Editing a nanobody against an NADH:ubiquinone oxidoreductase subunit domain

The target is a bacterial NADH:ubiquinone oxidoreductase 30kDa subunit domain-containing protein, possibly just one domain of it. The binder is a 126-residue nanobody, numbered sequentially rather than by an antibody scheme.

Target sequence: MIKIEVSLENVRDKIKEFYKEKEWHFLTLNGVALEDNKVEIQWIFSKYEAMDEVVVFYAKIKYSEIVPSIVDIIPSAIISQREIVDMFGVEVEGSEKGLYLDEDSELRPLSCTVN

Starting nanobody: QVQLVESGGGLVQAGGSLRLSCAVSGRTSSIAVLGWFRQAPGKEREFVAGILVSDGYTYVADSAKGRFTISRDNAKNSVYLQMDSLKPEDTALYYCAAHPLIRNPRTGSIDIKFYWGQGTQVTVSS

A model of the two together, with the target as the first chain:
């Protein structure tokens, strides 16, 4: 497992340079609660040609900070972004409370029925 | 815990076919990726094929492209490797592997782990 520290300001650029759809599988967005009302946000990838090779981009943030969206780079990330908002209460750009980009714009995001 | 048990290995002549099976048990609902690796004597373990559970997307290594097919039976919790046009260089111990994404219900965090089976031997005679 390789861990790469990023900031919220540079994570999109680092992922854009790193991600090649044929080489890397985006596994999930993850959160780890830390001391002092902080959370570590993790963008987790595995290599198709070596599935046991894992790369984790991570940032340690306050819950008040807004996590940038990567859905324009990796469309499947929208599910994980919604989950981390629900599970940790962090704010992700475009995945805020009342998000309607799901299957139906009338759905409440209190429980994801997929994932 | 996730358990992986491979079967279907054996001895086959070059140009022949085998179908490997992997029975997956335990916390199977949290598996994101399933795949096959192989290790020949004196060589490093190498990726053969993988499948994403979420949408069924498959990837096959260049050395096996066009000859091997990975598939999954969700109802039986099984993954298969169909190996056609086998060559002596395909001789190896074949491992099933899984990437379960196990969410801790207390913390909400995902545990990053990778599981391996014991392997099944494939031997291709010339």
């Amino acid at each position: 497992m390789i861990k790469i520290e990023v900031s919220l300001e540079n994570v999109r650029d680092k992922i854009k340079e790193f991600y090649k759809e044929k080489e890397w599988h985006f596994l999930t967005l993850n959160g780890v609660a830390l001391e002092d009302n902080k959370v570590e946000i993790q963008w987790i990838f595995s290599k198709y040609e070596a599935m046991d090779e894992v790369v984790v981009f991570y940032a340690k943030i306050k819950y008040s900070e807004i996590v940038p969206s990567i859905v324009d780079i990796i469309p499947s990330a929208i599910i994980s972004q919604r989950e981390i908002v629900d599970m940790f209460g962090v704010e992700v750009e475009g995945s805020e409370k009342g998000l309607y980009l799901d299957e139906d714009s009338e759905l409440r995001p209190l429980s994801c029925t997929v994932n | 815990q996730v358990q992986l048990v491979e079967s279907g290995g054996g001895l086959v002549q070059a140009g022949g076919s085998l179908r490997l099976s992997c029975a997956v048990s335990g916390r199977t609902s949290s598996i994101a990726v399933l795949g096959w690796f192989r290790q020949a004597p004196g060589k490093e373990r190498e990726f053969v094929a993988g499948i994403l559970v979420s949408d069924g997307y498959t990837y096959v290594a260049d050395s096996a492209k066009g000859r091997f097919t990975i598939s999954r039976d969700n109802a039986k919790n099984s993954v298969y490797l169909q190996m056609d046009s086998l060559k002596p260089e395909d001789t190896a111990l074949y491992y099933c592997a899984a990437h379960p994404l196990i969410r801790n219900p207390r913390t909400g965090s995902i545990d990053i782990k990778f599981y391996w089976g014991q392997g099944t031997q494939v031997t291709v005679s010339s």

The site spans the target's strands (H25, L27 to V32, I44, S46), a loop (Y48, E49, M51, D52) and a helical patch (E83, M87, F88). The nanobody meets it with all three CDR loops and part of its framework. Each round edits the best design so far, the incumbent, and is compared with it. All structures and binding changes here are computed predictions, unconfirmed by measurement.

1. Q: Would the binder bind better or worse after V33Y and H99L? A: Far better, the prediction says, and both edits are kept. In CDR1, V33 lies against the target's H25 and M51, while Y33 keeps only M51. In CDR3, L99 gives up histidine's hydrogen bond to the target's M51 backbone but still rests on L27, a natural partner for leucine. Neighboring contacts reshuffle too, and neither edit can take the credit alone.

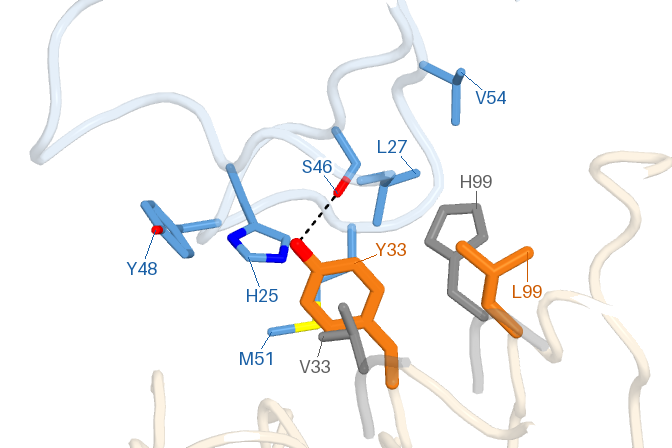
V33Y and H99L near the target's H25, L27 and M51, with old side chains gray, new ones orange and target residues blue. Throughout, dashed lines are the polar contacts of just the one model drawn; the discussion ignores those that don't recur across predictions.

2. Q: Could L52V weaken the interaction with the target? A: Unlikely; it should strengthen it, and V52 joins the incumbent. The shorter CDR2 side chain leaves the target's H25 but stays against Y48. Meanwhile the binder's Y33 gains a hydrogen bond to H25 and settles against S46, and its Y59 regains contact with E49. Trimming the leucine may give the tyrosine at 33 more room.

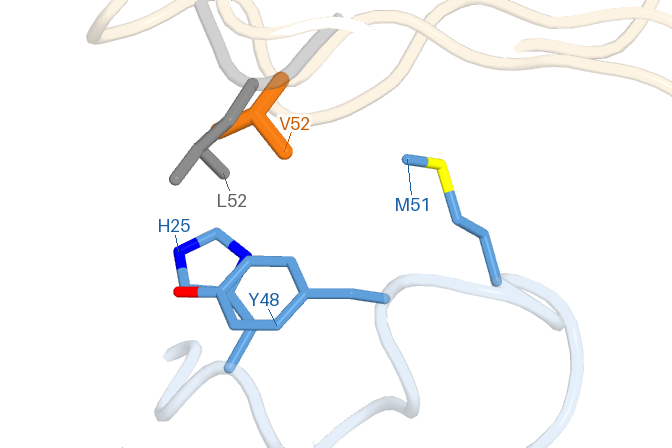
L52V beside the target's H25, Y48 and M51.

3. Q: If we swap in R103S, does the binder hold onto the target any differently? A: Yes, it is predicted to lose hold badly, so R103 stays. This CDR3 arginine forms a salt bridge with the target's E83 and lies against M87. Serine has neither the charge nor the reach, and the variant yields no reliable binding arrangement. Arginine probably anchors the loop to the helical patch.

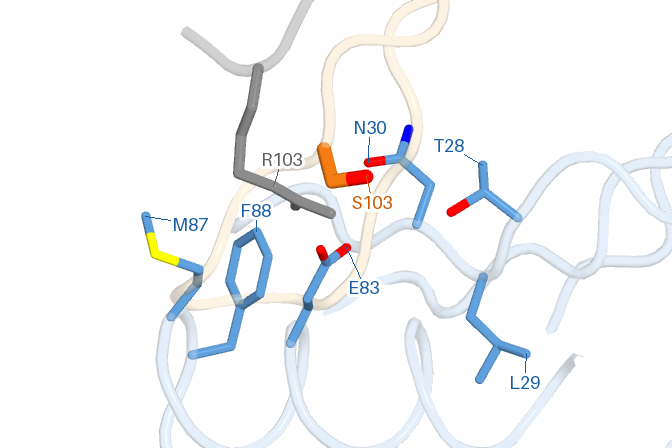
R103S laid onto the earlier design's pose, with the target's E83, M87 and F88.

4. Q: Would the binder bind better or worse after T107I and G108F? A: Much worse, apparently: no convincing complex is predicted, and both edits are dropped. In the incumbent's CDR3, T107 grazes the target's F88, and G108 brushes N30, M87 and F88. Hydrophobic side chains look suited to that patch, but these may crowd it or distort the loop. Either edit, or both, could be responsible.

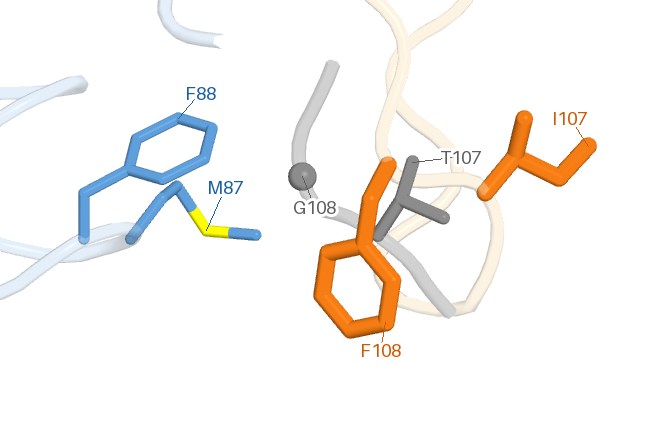
T107I and G108F laid onto the earlier design's pose, near the target's M87 and F88.

5. Q: Could Y33D with T107S weaken the interaction? A: Unlikely; predicted binding stays similar, and the incumbent stands. Y33 hydrogen-bonds to the target's H25 and S46 and nestles against L27 and M51. D33 retains the H25 bond and the M51 contact, while S107 loses threonine's faint touch on F88. The retained bond may cushion the loss of the ring, as may contacts gained by the binder's F37, Y57 and I110.

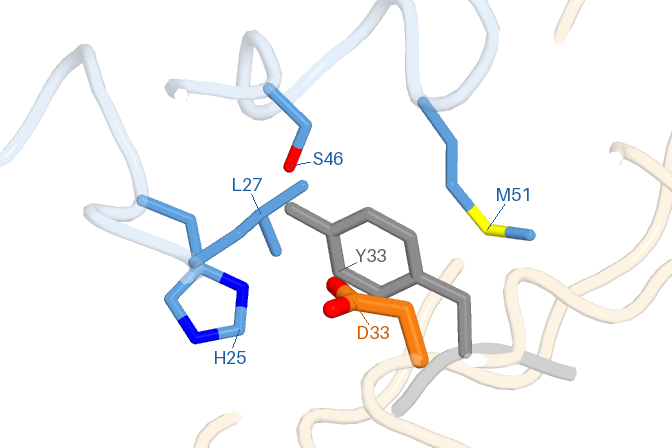
Y33D among the target's H25, L27, S46 and M51.

6. Q: With S109R swapped in, does the binder's hold change? A: Yes, its modelled hold is far weaker, and the edit is discarded. S109 in CDR3 hydrogen-bonds to the backbone of the target's G31; arginine loses that bond and leans on V32 instead. Farther away, the binder's Y33 loses its bond to H25, and its K65 loses a salt bridge to E49. A small hydroxyl seems to suit this close approach to the strand.

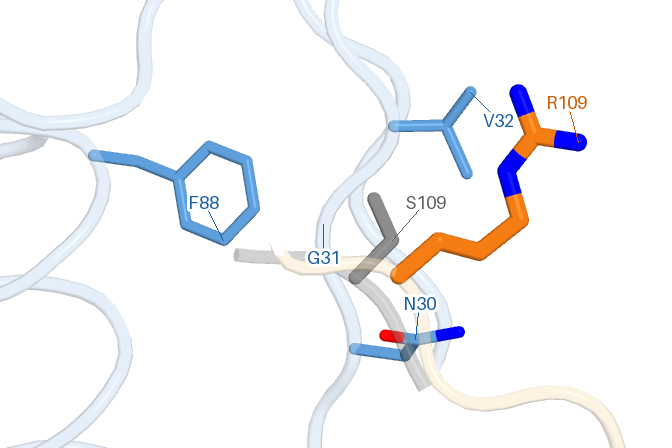
S109R beside the target's N30, G31, V32 and F88.

7. Q: Would the binder bind better or worse after A32S? A: Neither; predicted binding is similar, so alanine remains. This CDR1 residue only skims the target's L27, and serine skims H25 as well. The added hydroxyl makes no firm contact, which fits a position at the edge of the interface.

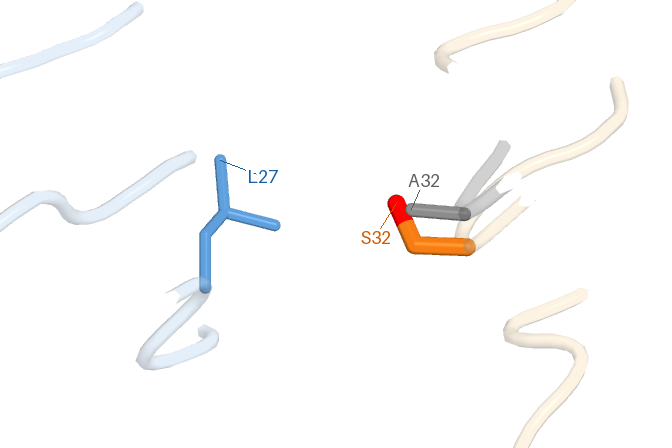
A32S near the target's L27.

8. Q: Could L99M weaken the interaction? A: Yes, the prediction is that it does, and L99 stays. Both side chains rest against the target's L27, so the contacts don't explain the drop. Perhaps compact, branched leucine fits here better than the longer, more flexible methionine.

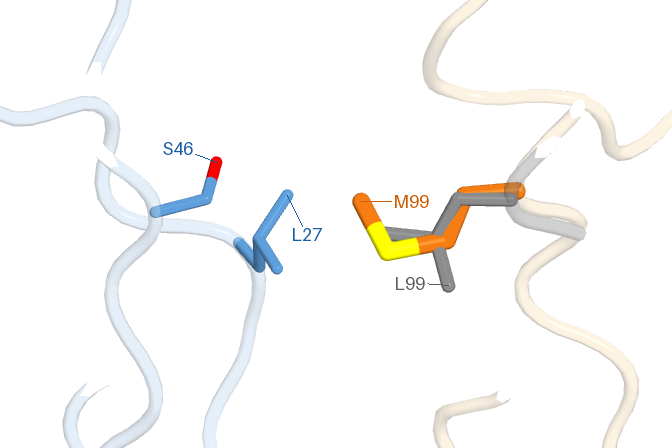
L99M with the target's L27 and S46.

9. Q: If we try Y33F, does the binder hold on any differently? A: Yes, it is expected to hold far more poorly, with no dependable complex emerging, so Y33 stays. Phenylalanine keeps the ring but lacks the hydroxyl that bonds to the target's H25 and S46. Since the aspartate variant in round 5 held up without a ring, a hydrogen-bonding group seems more important here than aromatic bulk.

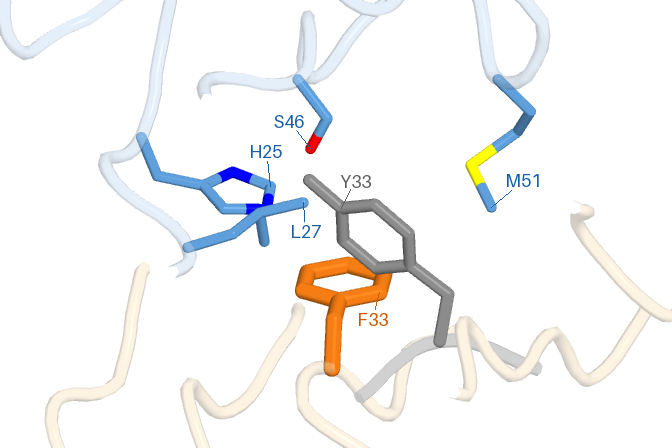
Y33F with the target's H25, L27, S46 and M51.

10. Q: Would the binder bind better or worse after G108K? A: Better, by prediction, and K108 enters the incumbent. Where glycine hardly reaches the target's M87 and F88, lysine lies against both, probably using its hydrocarbon stem. The gain comes even though the binder's Y33 loses contact with H25 and L27, so its H25 bond is apparently dispensable here. Position 108 can take a long side chain, which suggests round 4 involved phenylalanine's rigid ring or the accompanying T107I.

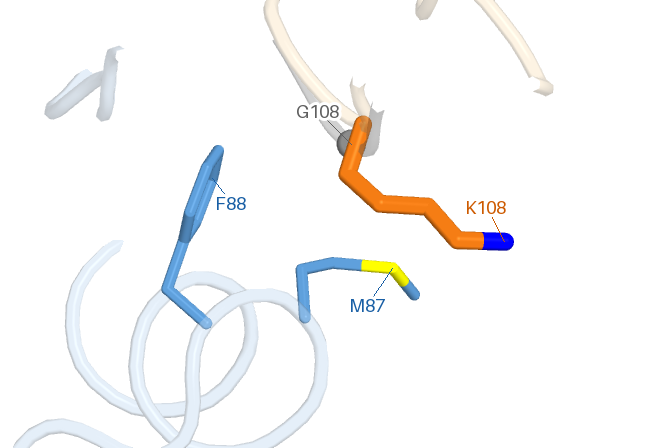
G108K beside the target's M87 and F88.

11. Q: Could Y33V with T107D weaken the interaction? A: Yes, it likely weakens it greatly, and neither edit survives. V33 touches the target's L27 as well as M51, while D107 loses the light contact with F88. The whole binder shifts, separating its V52 from Y48, L99 from L27 and R103 from M87, despite new contacts elsewhere. Losing the polar group at 33 echoes round 9, but a negative charge near the hydrophobic patch could also be the cause.

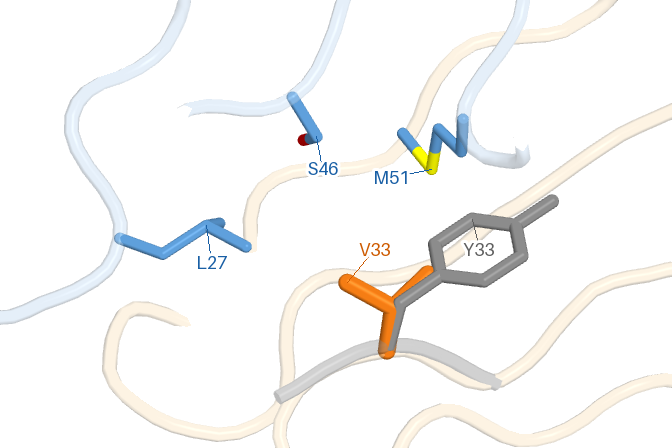
Y33V with the target's L27, S46 and M51, the old binder laid onto the new pose.

12. Q: If we swap in P100A, does the binder hold on any differently? A: Yes, it is predicted to hold on better, and A100 is carried forward. Neither residue makes lasting contact with the target, so the effect looks indirect. The binder's Y33 now lies against H25 and Y48 and hydrogen-bonds to the Y48 backbone, while F37, F47 and I112 each shed some contact. Removing proline's backbone constraint may let CDR3 and its neighbors settle differently.

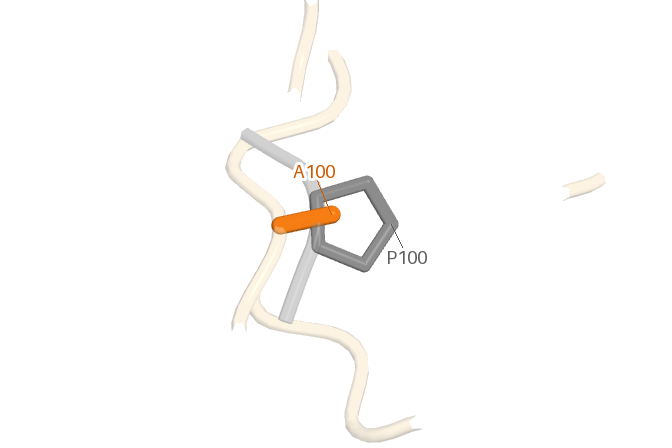
P100A, with no target residue close enough to be drawn.

13. Q: Would the binder bind better or worse after L99I? A: Neither, it should be similar, and leucine is retained. Both isomers sit against the target's L27 and M51, and the binder's I112 picks up L27 without a clear benefit. Alongside the methionine result, this suggests that position 99 prefers a branched hydrophobic side chain, wherever the branch falls.

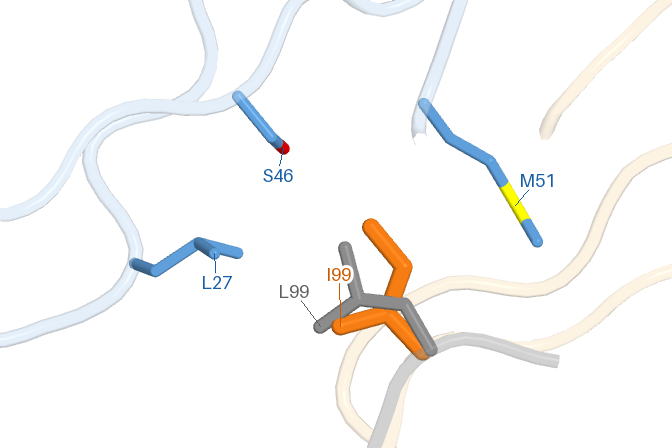
L99I with the target's L27, S46 and M51.

14. Q: Could Y59L weaken the interaction? A: Unlikely; computed binding stays about level, and the incumbent keeps Y59. This CDR2 tyrosine lies against the target's K22 and Y48 and hydrogen-bonds to Y48. Leucine keeps only the nonpolar contact with Y48, which the binder's Y57 now touches too. Either that compensates, or the lost contacts contribute little.

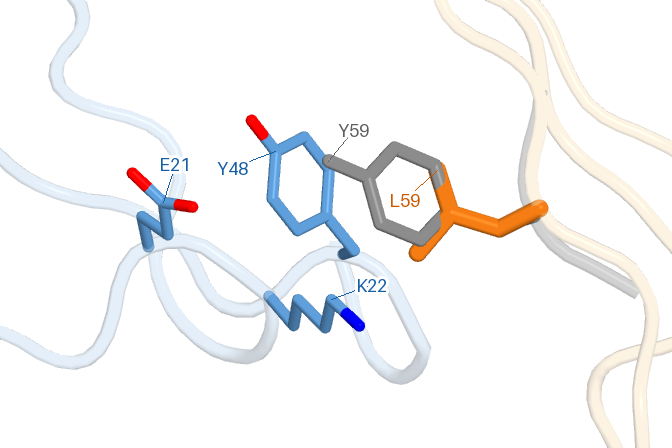
Y59L near the target's E21, K22 and Y48.

15. Q: If we swap A32S into the current incumbent, does the hold change? A: Not really; the prediction is much the same, and A32 stays. Alanine now just brushes the target's H25, and serine brushes both H25 and L27. As in round 7, the position seems too peripheral for this small change to matter.

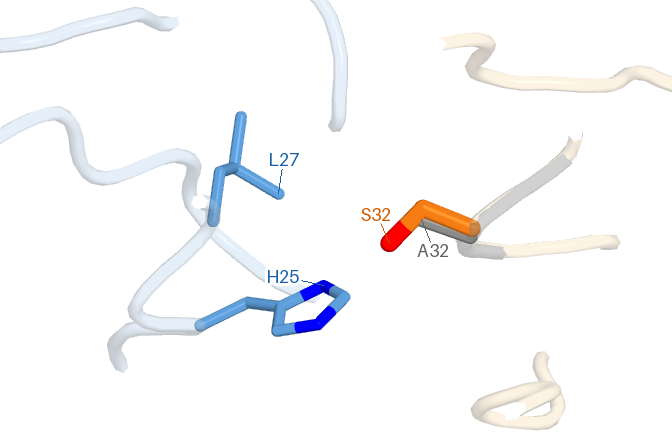
A32S near the target's H25 and L27.

The best design overall comes from round 12 and carries V33Y, L52V, H99L, P100A and G108K. It is predicted to bind far better than the start, with a confidently modelled interface.

Final nanobody: QVQLVESGGGLVQAGGSLRLSCAVSGRTSSIAYLGWFRQAPGKEREFVAGIVVSDGYTYVADSAKGRFTISRDNAKNSVYLQMDSLKPEDTALYYCAALALIRNPRTKSIDIKFYWGQGTQVTVSS

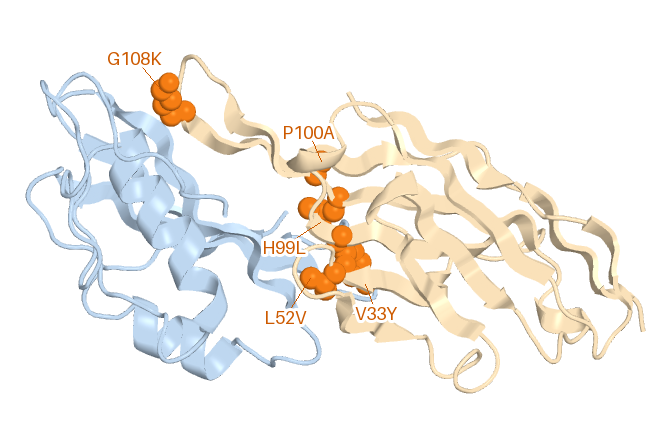
The final complex, with the target pale blue, the binder pale orange and side chains that differ from the start as orange spheres.

So what does this target want? At its helical patch, the predictions favor a binder with arginine at 103, reaching E83, and lysine at 108, lying across M87 and F88. Along the strands, they favor serine at 109, bonding to the G31 backbone, and leucine or isoleucine at 99, against L27. Near the target's H25 and Y48, they favor a hydrogen-bonding residue at 33, with tyrosine the best supported, and valine over leucine at 52. Alanine beats proline at 100, while 32 and 59 tolerate the swaps tried.

The binder's L101, I110 and I112 also cover the strands, and F37, F47, F114 and W116 meet the target's E49 to D52 loop, though their importance is untested. The predictions argue against serine at 103, arginine at 109, methionine at 99 and phenylalanine at 33, and against the pairs T107I with G108F and Y33V with T107D.